# Editing an antibody against a beta/gamma crystallin domain protein

The target is a beta/gamma crystallin 'Greek key' domain-containing protein from Rhizobiaceae: MKKTALLLSFALIASPAMAISRYNSQSMTCQSARAAIHNEGAVIFRYPSKRVPGMALYDRYVRNSRFCDGNKYAEWTRIPTKDNPSCRVLNCQNIDNLDGMILVPDNSL

The starting antibody Fv, with its heavy (HC) and light (LC) chains each numbered sequentially: VH: QVQLVQSGAEVKKPGASVKVSCKAFGYNFIRSEIHWVRQAPGQGLEWVGWIDPKTGDTNYAQKFQGRVTMTRDTSISTAYMELSRLRSDDTAVYYCARQMLSTNYFDIWGQGTMVTVSS VL: DIQMTQSPSSVSASVGDRVTIACRASESVDNDLNWYQQRPGKAPQLLIYAASKLQSGVPSRFSGSGSGTDFTLTINSLQPEDFATYYCQQDYDSPVTFGGGTKLEIK

Modelled complex:
């Protein structure tokens, strides 16, 4: 039983505008998965792990870097979808991954 | 300076296999995909597939499924493409190309490897 | 598979001319459309990415436009080094596909 239930109500944790949609990416086409990200700004996709049988992965995917915390940028990655096992989407990664690039890429869906 | 350096030209008989190497210099090899693209003499560009050097995951064009194998050795920053059961219409220049995860295009290409398949 | 159709297949032009090359996708590729230049005997080189963005070091006489299915590469005031073959390429969906190419020849 969580001891902090009253603290959550006090913090106005019920901020509906902060609620993020969750989807099973393998139930969607690549086009519809990308459209969901575009329209909502950020979503969570669930899909099976390739490396660990029976394990599900959950990650947050974004329209562009404005949906990332400071020091992060939207980087290309791939998720499995119904019609495309390698659907290209964006998730937030640390800008240190750019290895001293002068400009942060402005990637967008 | 960033570059991809490929192995030298190959002449093969039909039915043989060829393995082309692509060595990366001047960047973090596992922070990219390596794509393979071929071009038959006088023809356009044809995508063969890609490999993720970090994981070893691959994706091949359907035309090459069952005949192509892409591998890498991260200790020497080198990607490989092996094409088996060669036939005369596999004669082409084979390019490797880098696609950084920070971008969505082929920004650095190898010099190409001519593979000639003739009896 | 997304088919990329380029037109024309070849163009004869003079230094100083303006040339326009078209690329059409069989289905929407959003802005995930790139343009490459290939000189004889050389590997392709990136010119334009994301339909309209110039790669670093590419002269401003090159420009790209379009979205969805219809795209255009424009070369203003042709220079002698621009006589090459040009390819569009989509990276929206697997497999990656290229246009058939447009050969730009000196007249």

Every structure and binding outcome here is a prediction from a modelled interface, not a measurement.

## HC Gln99Asp and Asn104Asp

What happens when HC Gln99Asp and Asn104Asp put two acids in CDR-H3? Predicted affinity is far lower, so the starting design remains the baseline. Both original amides hydrogen-bond to target Arg88, and HC Asn104 also rests against it and target Trp76. Acids might seem to suit an arginine, but the variant cannot be placed reliably, so its contacts are unknown.

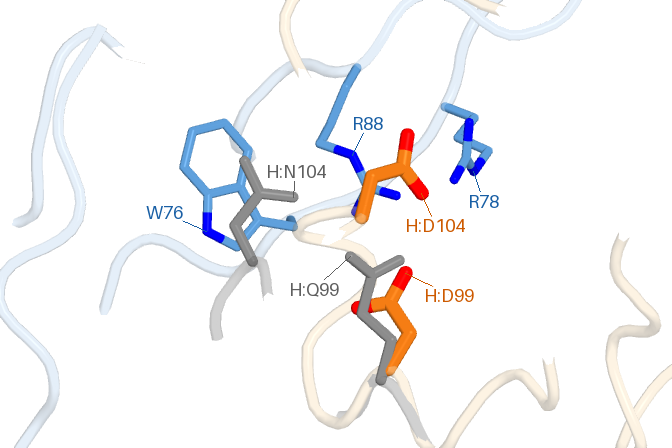
HC Gln99Asp and Asn104Asp are overlaid on the baseline pose, with old side chains gray, new ones orange, and target Trp76, Arg78 and Arg88 blue. Dashes in these pictures mark polar contacts in a single prediction; only those that persist from model to model count as bonds in the text.

## HC Arg31His and LC Asp32Gln

How do HC Arg31His in CDR-H1 and LC Asp32Gln in CDR-L1 fare? They are predicted to be tolerated, without displacing the baseline. Their salt bridges to target Glu75 and Arg34 give way to hydrogen bonds with target Asp99 and Arg34, respectively. LC Asp30 picks up a salt bridge to that arginine, which may compensate.

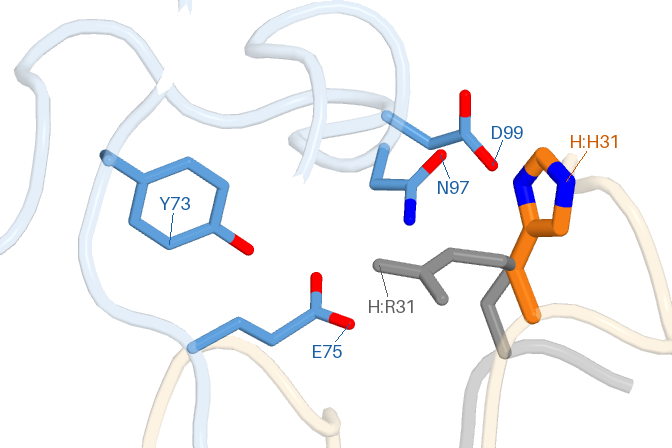
HC Arg31His is shown with target Glu75, Asn97 and Asp99.

## HC Pro53Ala and Leu101Phe

What about HC Pro53Ala in CDR-H2 with Leu101Phe in CDR-H3? The modelled interaction gets stronger, and both edits enter the baseline. HC residue 53 has no lasting target contact in either form. HC Phe101, like the leucine, lies against target Glu75 and shares a backbone hydrogen bond with target Trp76. These unchanged contacts do not explain the gain.

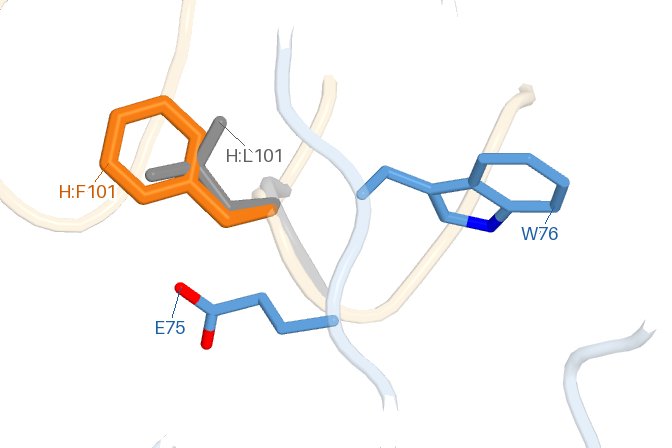
HC Leu101Phe is shown beside target Glu75 and Trp76.

## HC Ala53Pro and Phe101Asn, LC Asp91Glu and Asp93Ser

Where do HC Ala53Pro and Phe101Asn lead when joined by LC Asp91Glu and Asp93Ser in CDR-L3? This step is expected to reduce affinity and is dropped. HC Asn101 keeps the phenylalanine's contacts, and the longer LC Glu91 pairs with target Arg78 as well as Arg88. However, LC Ser93 loses the hydrogen bond to target Asn84, while HC Trp50 and Asn104 come off target Ser86 and Arg88, respectively. An added salt bridge does not guarantee a gain.

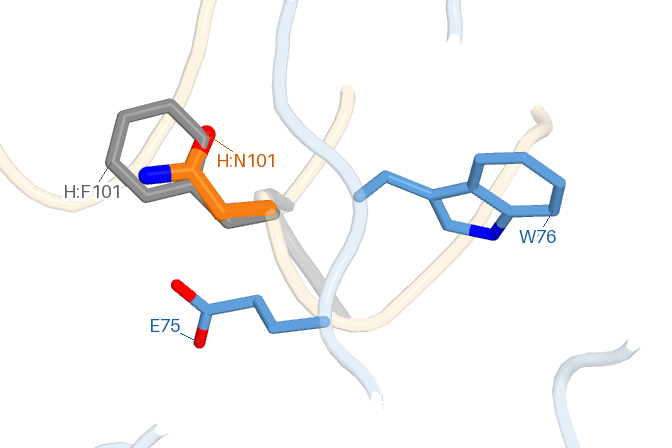
HC Phe101Asn appears with target Glu75 and Trp76.

## HC Gln99Leu and Asn104Ser, LC Asp32Glu and Asp91Gln

What comes of combining HC Gln99Leu and Asn104Ser with LC Asp32Glu and Asp91Gln? Predicted affinity is higher, and all four are carried forward. HC Leu99 gives up a hydrogen bond to target Arg88, and LC Gln91 a salt bridge, but the backbone of HC Thr103 now bonds to that arginine. The smaller HC Ser104 stays against target Trp76. LC Glu32 reaches the same ring while still pairing with target Arg34, and LC Lys53 gains a salt bridge to target Asp106. The loops may settle better together, though no single edit can be credited.

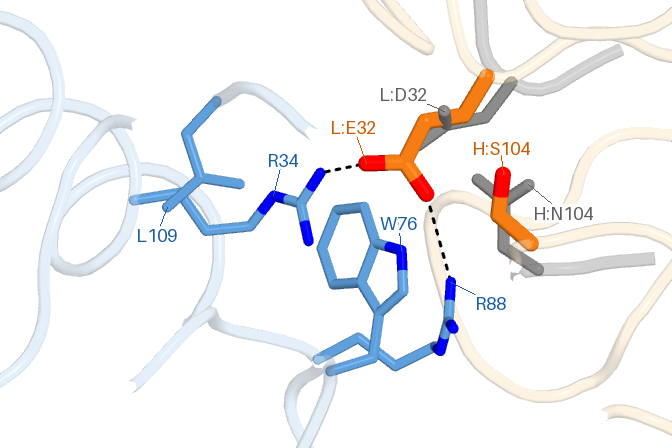
HC Asn104Ser and LC Asp32Glu are drawn with target Arg34, Trp76 and Arg88.

## LC Gln91Tyr and Asp93Ser

How does CDR-L3 take LC Gln91Tyr and Asp93Ser? The modelled interaction gets much weaker, and the baseline stands. The tyrosine only grazes target Arg88, the hydrogen bond to target Asn84 goes, and LC Lys53 loses its salt bridge. The ring may add bulk without finding useful packing.

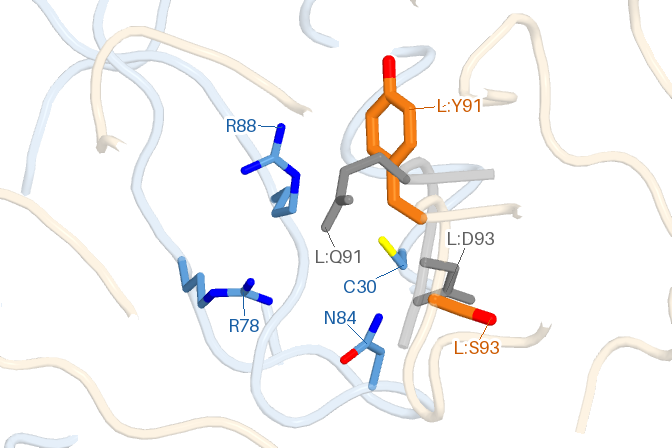
LC Gln91Tyr and Asp93Ser appear with target Arg78, Asn84 and Arg88.

## HC Arg31Lys, Asp57Ile and Ser102Thr, LC Glu32Asp

What follows from HC Arg31Lys, Asp57Ile and Ser102Thr plus LC Glu32Asp? The set is predicted to be very damaging and is discarded. HC Lys31 keeps the positive charge but not the salt bridge to target Glu75, and the shorter LC Asp32 leaves target Trp76. In CDR-H2, HC Ile57 loses a faint contact with target Lys50. HC Thr102 adds packing against target Pro105, apparently too little to compensate.

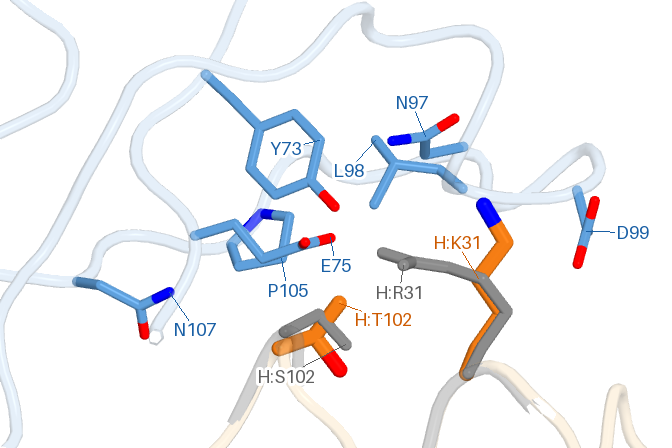
HC Ser102Thr and Arg31Lys are shown with target Tyr73, Glu75, Asn97 and Pro105.

## HC Arg31Ser and LC Lys53Arg

What if HC Arg31Ser accompanies LC Lys53Arg in CDR-L2? Predicted affinity falls sharply, and neither is kept. The original residues form salt bridges with target Glu75 and Asp106, respectively. Serine cannot replace the first of these, but with no dependable model of the complex, the cause remains uncertain.

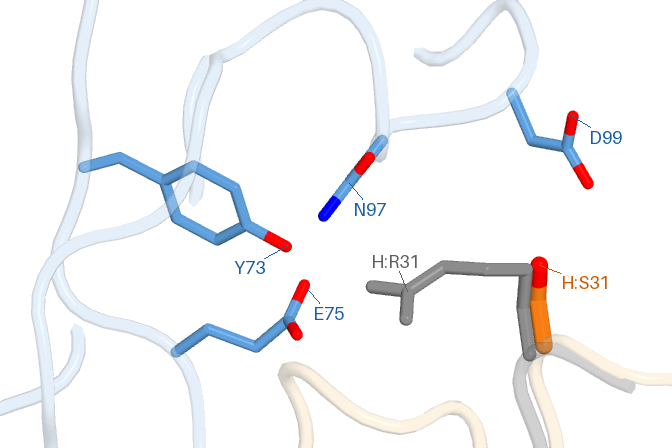
HC Arg31Ser is overlaid on the baseline pose near target Glu75 and Asn97.

## HC Trp50Gln, Asn59His, Leu99Tyr and Phe101Lys

How do HC Trp50Gln and Asn59His in CDR-H2 combine with HC Leu99Tyr and Phe101Lys? The modelled interaction gets weaker, leaving the baseline in place. HC His59 settles against target Pro85 and Ser86, HC Tyr99 hydrogen-bonds to target Arg88, and HC Lys101 preserves the existing contacts. These gains may be outweighed by losing the broad tryptophan face against target Arg78 and Ser86, along with the links from HC Thr103 and LC Lys53.

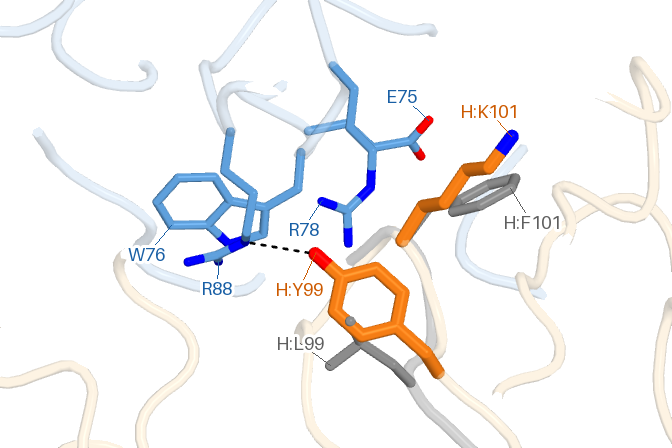
HC Phe101Lys and Leu99Tyr appear with target Glu75, Trp76, Arg78 and Arg88.

## HC Glu33Ser and LC Asp93Asn

What is the effect of HC Glu33Ser in CDR-H1 with LC Asp93Asn? The pair is expected to reduce affinity greatly and is set aside. In the baseline, HC Glu33 pairs with target Arg78, and LC Asp93 hydrogen-bonds to target Asn84. Removing the arginine's charge partner is a plausible cause, although the variant's placement is too uncertain to confirm it.

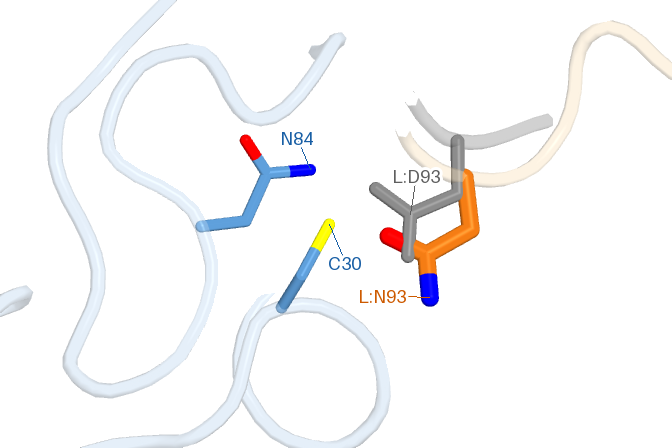
LC Asp93Asn is overlaid on the baseline pose beside target Cys30 and Asn84.

## HC Arg31Lys and Ser102Arg

Which way do HC Arg31Lys and Ser102Arg move the design? Predicted affinity is much lower, so the baseline holds. HC Arg102 keeps serine's contacts with target Tyr73 and Asn107 and spreads onto target Leu98, Met101 and Pro105. HC Lys31 bonds to target Asn97 and Asp99 but again misses target Glu75. That shift, or the cost of accommodating a long, charged residue at HC 102, may outweigh the extra packing.

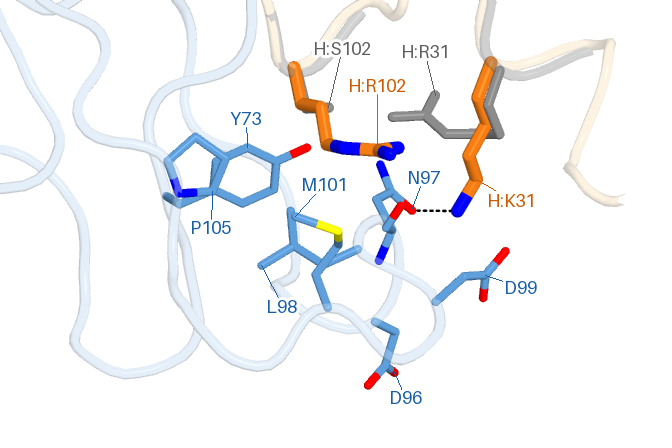
HC Ser102Arg and Arg31Lys are drawn with target Tyr73, Asn97, Asp99 and Met101.

## HC Thr55Asn, LC Glu32Ile, Gln91Leu and Asp93Ser

What do HC Thr55Asn and LC Glu32Ile, Gln91Leu and Asp93Ser do together? Predicted affinity is about the same, and the baseline is retained. The salt bridges from LC 32 and 53 disappear, as does the hydrogen bond to target Asn84. Yet LC Ile32 still covers target Trp76, LC Leu91 leans on target Arg88, and HC Asn55 in CDR-H2 gains a backbone hydrogen bond to target Arg51. The exchanges seem to balance.

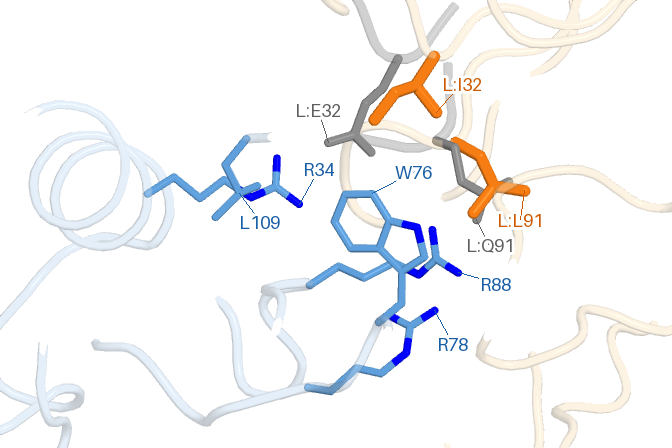
LC Glu32Ile and Gln91Leu appear with target Arg34, Trp76, Arg78 and Arg88.

## HC Phe101Tyr and LC Asp93Ser

How does HC Phe101Tyr fare alongside LC Asp93Ser? The modelled interaction holds steady, and neither edit is adopted. Tyrosine reproduces phenylalanine's contacts, while serine merely brushes target Asn84. That hydrogen bond therefore looks dispensable, pointing to LC Gln91Tyr as the likelier problem in its earlier pairing with LC Asp93Ser.

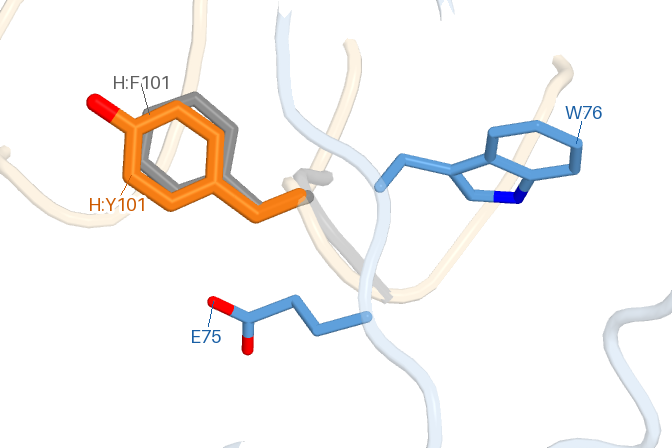
HC Phe101Tyr is shown with target Glu75 and Trp76.

## HC Arg31Tyr and Glu33Asp

What happens with HC Arg31Tyr and Glu33Asp, both in CDR-H1? This step is predicted to be severely damaging and is not kept. Tyrosine cannot form the salt bridge to target Glu75, and aspartate may be too short for the one to target Arg78. No trustworthy bound arrangement emerges to test either explanation.

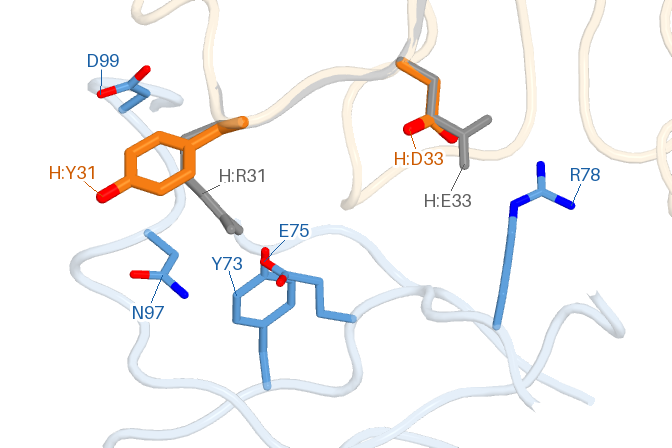
HC Arg31Tyr and Glu33Asp are overlaid on the baseline pose with target Glu75, Arg78 and Asn97.

## HC Ser102Gly and Ser104Glu, LC Tyr92Ile and Asp93Gly

What results from HC Ser102Gly and Ser104Glu with LC Tyr92Ile and Asp93Gly? The modelled interaction gets far weaker, and the baseline stays. HC Glu104 still meets target Trp76, and LC Ile92 still meets target Arg34 while replacing LC 93 as a hydrogen-bond partner of target Asn84. But HC Gly102 loses the packing against target Tyr73, HC Trp50 leaves target Ser86, and LC Lys53 loses its partner. The glycines may also loosen both loops.

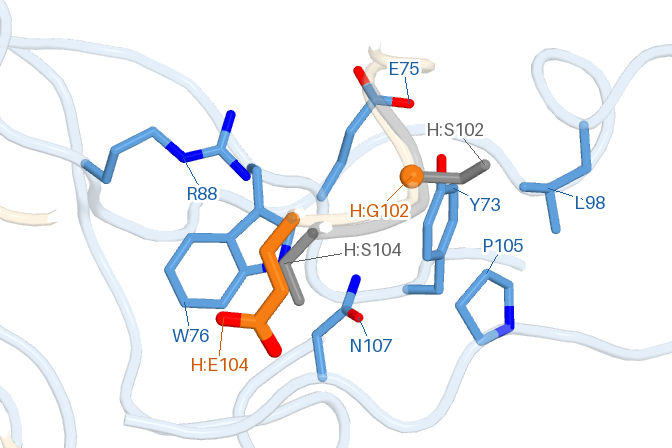
HC Ser102Gly and Ser104Glu appear with target Tyr73, Trp76, Arg88 and Asn107.

## HC Leu99Ile and Phe101Leu

How do the hydrophobic swaps HC Leu99Ile and Phe101Leu play out? They are expected to reduce affinity steeply and are rejected. HC Leu101 keeps the same contacts, but HC Ile99 loses leucine's light touch on target Arg78 and Arg88. Although LC Gln91 now rests against the latter, the links from HC Thr103 and LC Lys53 vanish. Isoleucine branches close to the backbone, which might reshape CDR-H3.

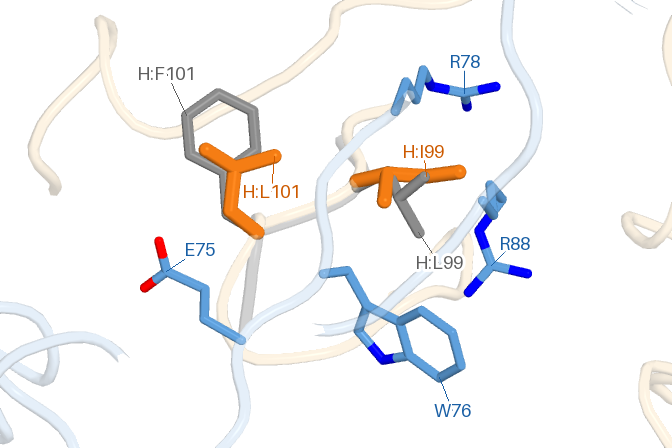
HC Phe101Leu and Leu99Ile are drawn with target Glu75, Trp76, Arg78 and Arg88.

## HC Phe101Asn and LC Asp30Ile

What does HC Phe101Asn do in the company of LC Asp30Ile in CDR-L1? The pair is predicted to be tolerated, with no change of baseline. HC Asn101 retains the contacts with target Glu75 and Trp76, suggesting that a ring is not essential here. LC Ile30 loses a marginal contact with target Arg34, and LC Lys53 its salt bridge. New contacts from HC Leu99 and the HC Met100 backbone to target Arg88 may compensate.

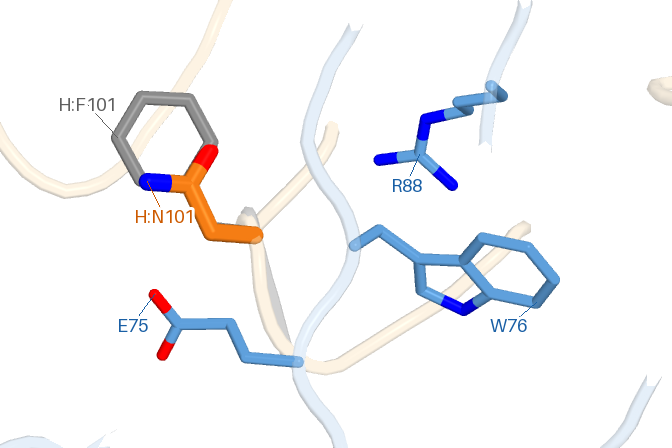
HC Phe101Asn is shown with target Glu75, Trp76 and Arg88.

## What this target wants from a binder

The best design carries HC Pro53Ala, Gln99Leu, Leu101Phe and Asn104Ser with LC Asp32Glu and Asp91Gln. Its interface is modelled with confidence, and its predicted affinity is far higher than at the start.

Its sequence is: VH: QVQLVQSGAEVKKPGASVKVSCKAFGYNFIRSEIHWVRQAPGQGLEWVGWIDAKTGDTNYAQKFQGRVTMTRDTSISTAYMELSRLRSDDTAVYYCARLMFSTSYFDIWGQGTMVTVSS VL: DIQMTQSPSSVSASVGDRVTIACRASESVDNELNWYQQRPGKAPQLLIYAASKLQSGVPSRFSGSGSGTDFTLTINSLQPEDFATYYCQQQYDSPVTFGGGTKLEIK

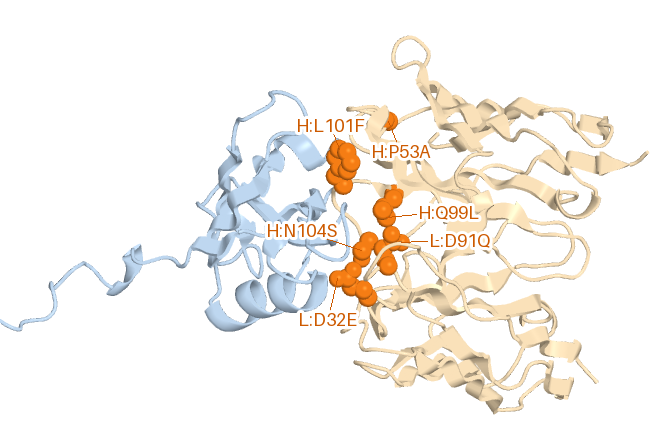
The whole final complex shows the target in pale blue, the binder in pale orange, and side chains that differ from the start as orange spheres.

The predictions favor complementary charges in CDR-H1, with HC Arg31 facing target Glu75 and HC Glu33 facing target Arg78, which the aromatic HC Trp50 also covers. Variants altering these positions fare worse, except the one with HC His31, though each carries other edits too.

In CDR-H3, they favor leucine at HC 99, small serines at HC 102 and 104 against target Tyr73 and Trp76, and backbone hydrogen bonds from HC 101, 102 and 103 to target Trp76, Asn107 and Arg88. Phenylalanine suits HC 101, with tyrosine or asparagine tolerated in some combinations. They also favor a side chain at LC 32 that reaches target Trp76, such as glutamate, with LC Tyr92 against target Arg34 and a neutral glutamine or leucine at LC 91. The polar links from LC Lys53 and Asp93 appear expendable.

The predictions argue against paired acids at HC 99 and 104, tyrosine at LC 91, and combinations that put glycines into the contact loops. They also counsel against assuming that lysine can replace HC Arg31, that isoleucine can replace HC Leu99, or that more contacts mean higher predicted affinity.